Q: The target is an NAD(FAD)-dependent dehydrogenase, or possibly one domain of it: MKRKMTCISCPLGCQLEVEVGDNIKVSGNKCKRGEEYAKNEITNPKRIITSTVKVLGGDRPLVSVKTDKEVPKGLIFEIMKEINKAEAVAPIEIGDVIIENVLETGANVVATSKVLKAGTL

The starting design is a 92-residue minibinder: GSGHYYNASFLDKNGNLLKMVGKDIGAYDIYDYEPSEKEIDEEVKDFAEEVAKMAKKLNLVESIKEIVVDQFKAAGEDDLADRFVSYYKKYL

Predicted complex (target, then binder):
């Protein structure tokens, strides 16, 4: 399998070609960092998760959240288990940390919307 | 080469999970083909259809719409938020 990607290890933005078989072969890199970048991207797929968390005492029953860093794709469902167990107490502000360092990934789960305390109108 | 995984979780009044609707939208692994605009549109459409079905069933149509729009906007995907709303309304 051959794939093309742009190296982001430096401002040069080398156009890499990666061949995946028994070994990973990289071409188009101008330095060793480009080769290492390509190999790492192939072997460690990642995602930012956006989701919802239950809100206690809020004017809305849920708050939107996201991870503040990419997390390993293979951990998405385990992270979702933690998110689905979590509860946030209103009021909630954008940026509030709902779960710190989720599953030791280094990523926090943070609120991306505001939720008012119920009965504040 | 990364991207966003979008999820809406639907809970009962006791906080128990009823259903989770999750999908990669516009995301791909480095060794995968980058999705076309048509493929991204289908991803948004499919997500919106499933979210709308659950939101309608649970009578949470407006609140879920607002929350999912917030998710897309937080991801910097205002265009996808608009597409989501368009499909969401269609499937209500």

How does it sit on the target?

A: Its first strand pairs with the target's backbone at I48 and T50. Its second strand and the following loop reach target M80, R47 and I42, while its second helix lies against target T50, S51 and L62. All structures and binding effects here are computed, not measured.

Q: Assuming the binder's Y6A variant were built, would it be expected to beat the starting design at binding?

A: Probably not; they'd be about even. Y6 rests against target T50, which alanine only grazes, so the ring seems dispensable. The start remains the parent sequence, the best so far, which changes only when a variant improves on it.

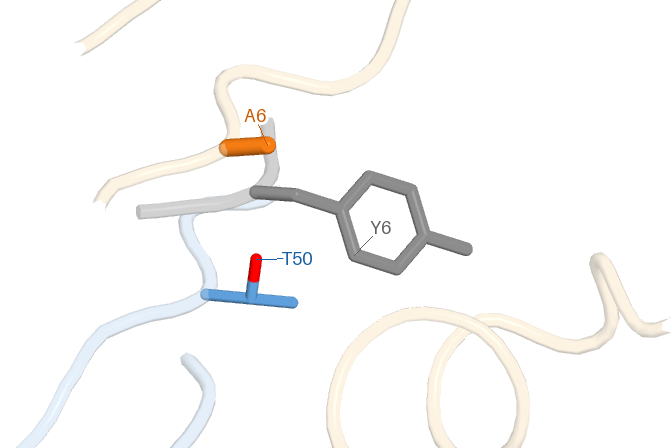
Y6A beside target T50, with the old side chain gray, the new one orange and target residues blue. Only one of the repeated predictions is pictured each time, with dashes for its possible hydrogen bonds; a bond that most other predictions lack is treated as absent in the text.

Q: Does Q71M reduce the binder's predicted affinity?

A: No, it is predicted to raise it. Methionine keeps glutamine's contact with target T50 and S51 but gives up a hydrogen bond to the S51 backbone. A nonpolar side chain may be cheaper to bury here. Q71M joins the parent sequence.

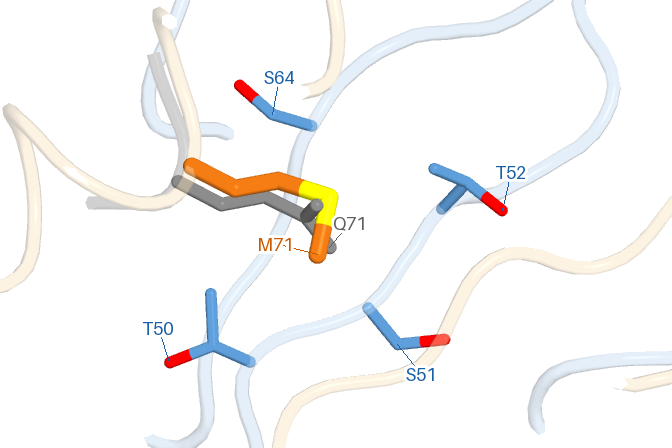
Q71M with target T50, S51, T52 and S64.

Q: Would you expect D29T to destabilise the complex?

A: Yes, the complex is likely destabilised. D29 touches target P45 and forms salt bridges with target R47 and K73, whereas neutral threonine holds no lasting contact. Salt bridges appear elsewhere but apparently cannot compensate.

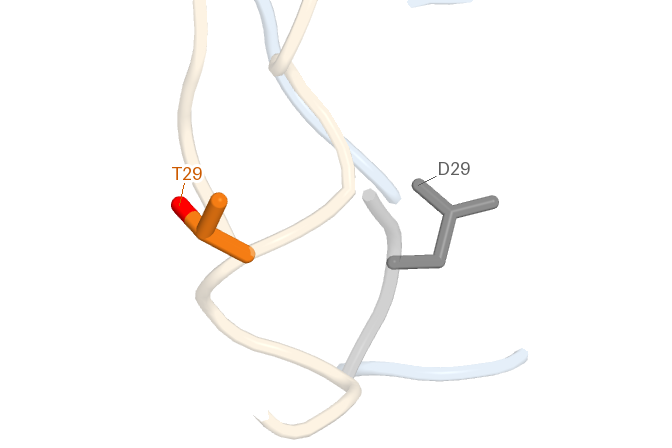
D29T, with the old binder laid onto the new pose and no target residue close enough to draw.

Q: If M20H were built, would it be expected to outbind the parent sequence?

A: Probably not; it would fall far short. M20, on the second strand, lies against target M80, while histidine merely brushes target F77. This hydrophobic patch probably suits a flexible, oily chain better than a polar ring.

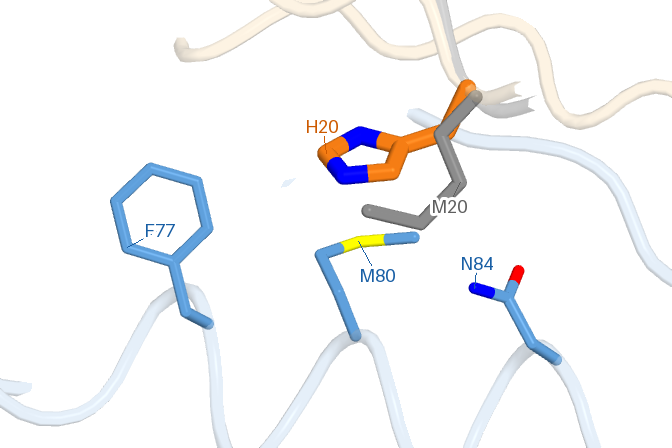
M20H with target F77, M80 and N84.

Q: Does L17S lower the computed affinity for the target?

A: Yes, predicted affinity drops. The loop leucine leans on target N84, and serine instead hydrogen-bonds to that residue's side chain and backbone. Those bonds, competing with water, may be worth less than leucine's packing.

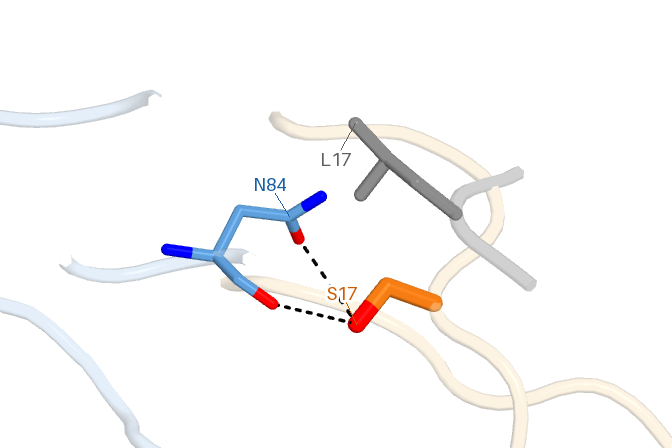
L17S beside target N84.

Q: Would you expect A74S to make the complex less stable?

A: No, stability likely stays about the same. Both small residues fit against target T112 from the second helix, and the hydroxyl adds no new contact.

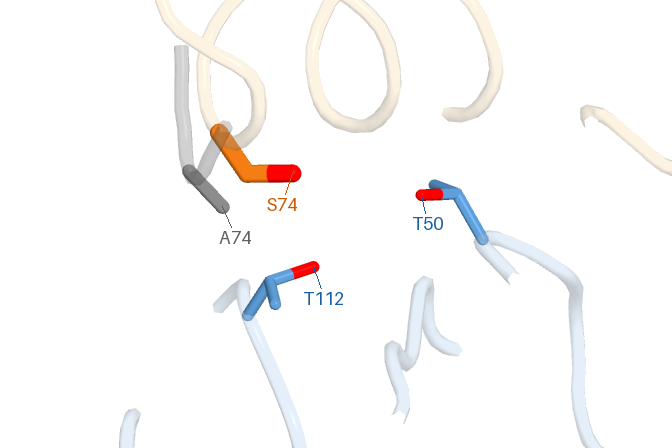
A74S with target T50 and T112.

Q: Is an N7K variant predicted to bind better than the parent sequence?

A: No, it is expected to be far worse. N7 pairs with the backbone of target T50, hydrogen-bonds to target S51 and touches target M80. With lysine, the binder cannot be placed reliably, so its contacts are unknown. A long, charged chain plausibly fits poorly at this strand junction.

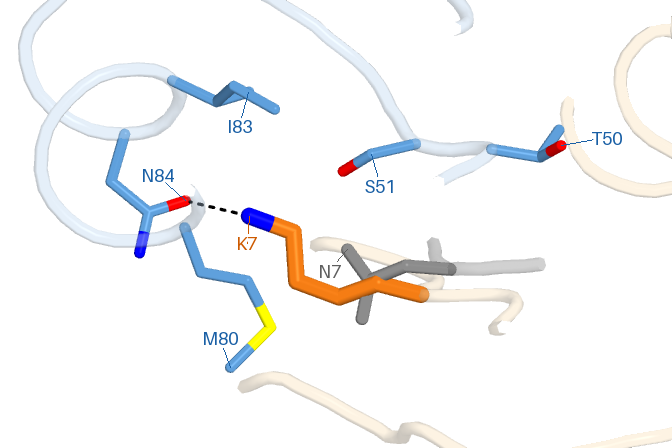
N7K with target T50, S51, M80, I83 and N84.

Q: Does A27L weaken predicted binding?

A: Yes, modelled binding weakens. Either residue contacts target R47, but with leucine, binder D29 loses its salt bridge to that arginine and its packing against target K73. The extra bulk seems to disturb the loop's charge pairing.

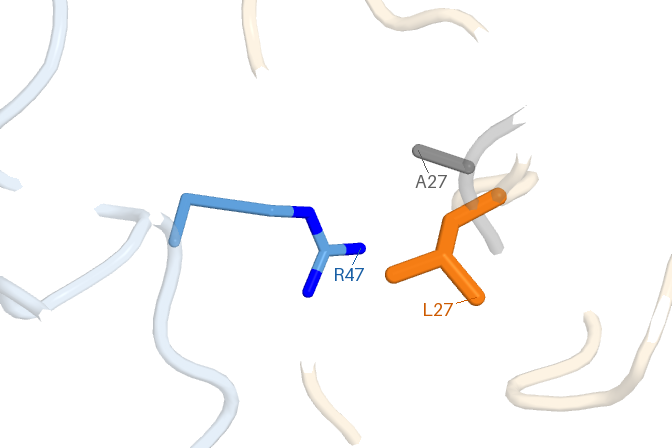
A27L beside target R47.

Q: Would you expect N14D to destabilise the complex?

A: No, it likely stays about as stable. Asparagine and aspartate both only skim target K54 from a loop, and the new charge forms no salt bridge.

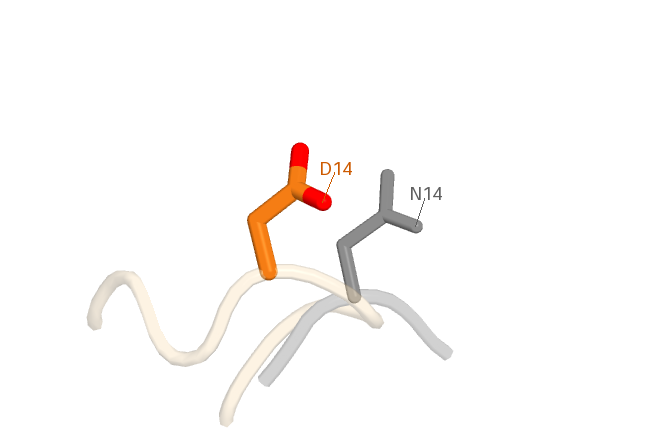
N14D, with no target residue close enough to draw.

Q: Assuming G3I were made, would it beat the parent sequence?

A: Probably not; they'd be roughly level. Position 3 hydrogen-bonds to target I48 backbone to backbone, and isoleucine keeps that bond without adding a contact.

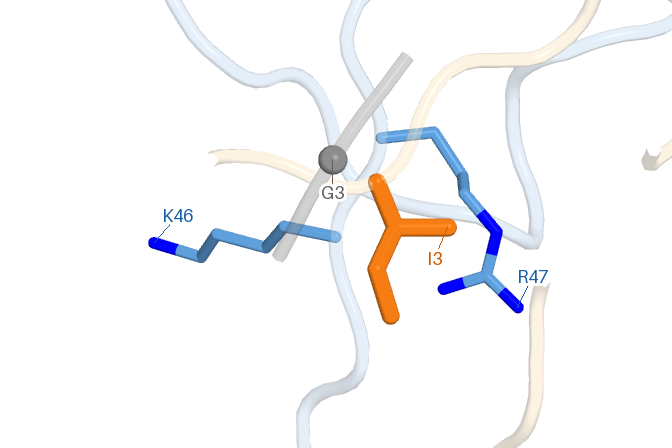
G3I with target K46 and R47.

Q: Is S9Q expected to cost any affinity?

A: No, predicted affinity is about unchanged. Serine bonds to target T52 through its backbone and to target N84 through its hydroxyl. Glutamine bonds to the T52 backbone instead, and small gains elsewhere may help balance the exchange.

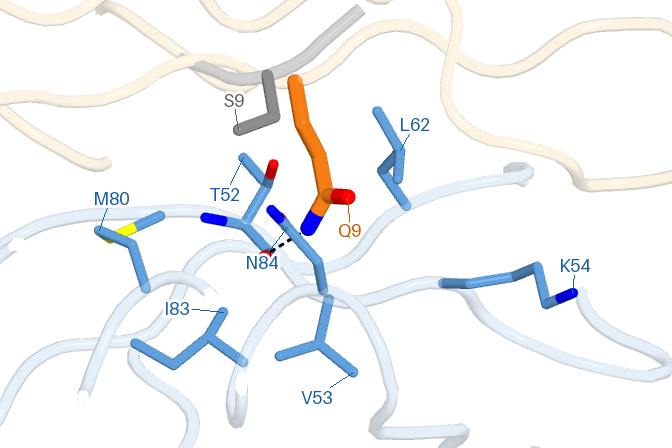
S9Q with target T52, V53, K54, L62, M80, I83 and N84.

Q: Is I30Y likely to destabilise the complex?

A: No, the complex is likely stabilised. Isoleucine touches target I42. Tyrosine keeps that contact, reaches target E41 and makes a backbone hydrogen bond to target R3. Nearby, binder Y33 meets target M1 and binder E34 forms a salt bridge with target R3, so the whole stretch may sit better. I30Y is carried forward with Q71M.

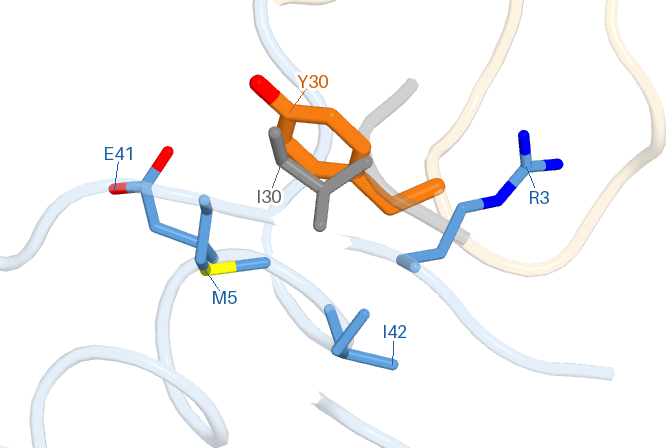
I30Y with target R3, M5, E41 and I42.

Q: Would N14D, built on this new parent sequence, be expected to bind better than it?

A: Probably not; they'd be about even. As before, either residue makes only glancing contact with target K54.

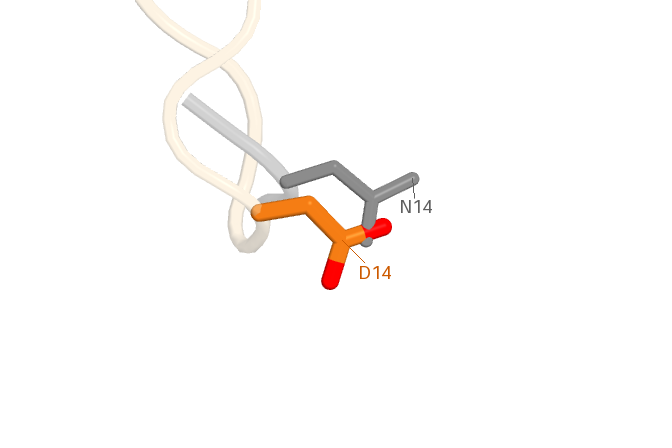
N14D in the updated parent sequence, with no target residue near enough to show.

Q: Does A75N reduce the modelled affinity?

A: No, computed affinity rises. Alanine has no steady partner, whereas asparagine reaches from the second helix to hydrogen-bond with target T50 and K66, which plausibly explains the gain. The binder's N-terminus also gains bonds to target K46 and E70, while binder Y30 loses its contacts with target R3 and E41. A75N enters the parent sequence.

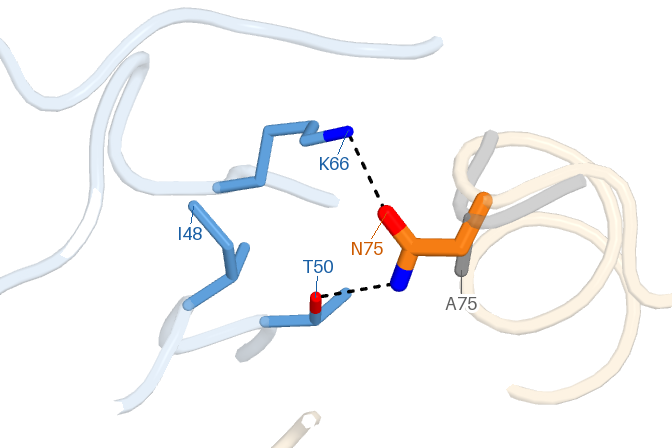
A75N with target I48, T50 and K66.

Q: Would you expect I67T to loosen the complex?

A: No, stability likely holds. Isoleucine lies against target L62 and S64. Threonine, similarly branched, keeps both contacts and adds target V63, although the binder's new N-terminal bonds disappear. The parent sequence keeps I67.

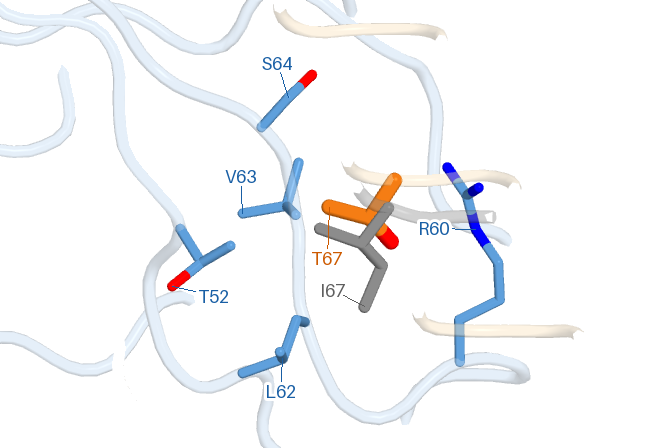
I67T with target T52, R60, L62, V63 and S64.

Q: If the reverse substitution Y30I were built, would it beat the parent sequence?

A: Probably not; they'd be about even, so Y30 stays. Tyrosine here touches only target I42, while isoleucine meets target R3 as well. Tyrosine's earlier advantage may depend on contacts that are absent once A75N is present.

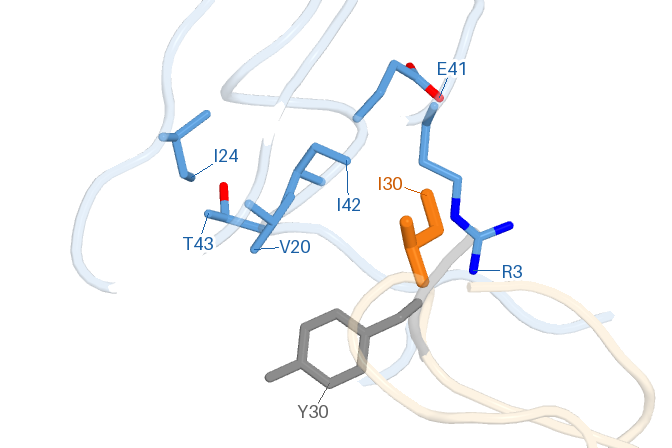
Y30I with target R3, V20, I24, E41, I42 and T43.

Q: Which design comes out best overall?

A: The one carrying Q71M, I30Y and A75N, which is predicted to bind far better than the start, with a confidently modelled interface: GSGHYYNASFLDKNGNLLKMVGKDIGAYDYYDYEPSEKEIDEEVKDFAEEVAKMAKKLNLVESIKEIVVDMFKANGEDDLADRFVSYYKKYL

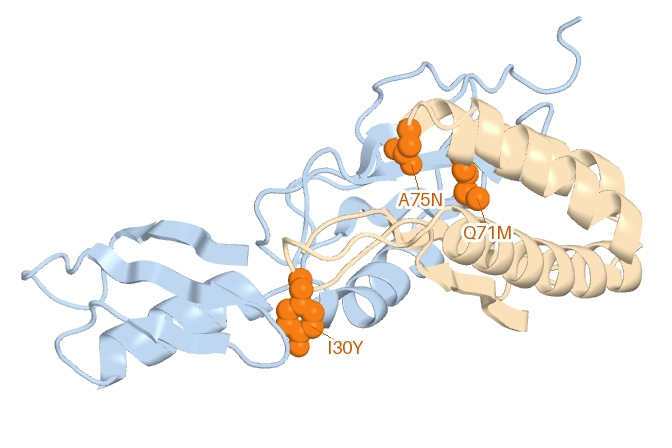
The final complex, with the target pale blue, the binder pale orange and the Q71M, I30Y and A75N side chains as orange spheres.

Q: What does this target want from a binder?

A: The predictions favor a strand paired with target I48 and T50, with a compact polar asparagine at binder position 7. They favor nonpolar binder residues nearby, M20 against target F77 and M80 and L17 against target N84. In the loop, they favor acidic D29 facing target R47 and K73, with a small residue at 27. On the helix, they prefer methionine at 71 over target T50 and S51, and asparagine at 75 bonding to target T50 and K66. Tyrosine at 30 helps in only one of two backgrounds.

Binder positions 3, 6, 9, 14, 67 and 74 tolerate the substitutions tried. The changes to avoid are lysine at 7 and histidine at 20 above all, then serine at 17, leucine at 27 and threonine at 29.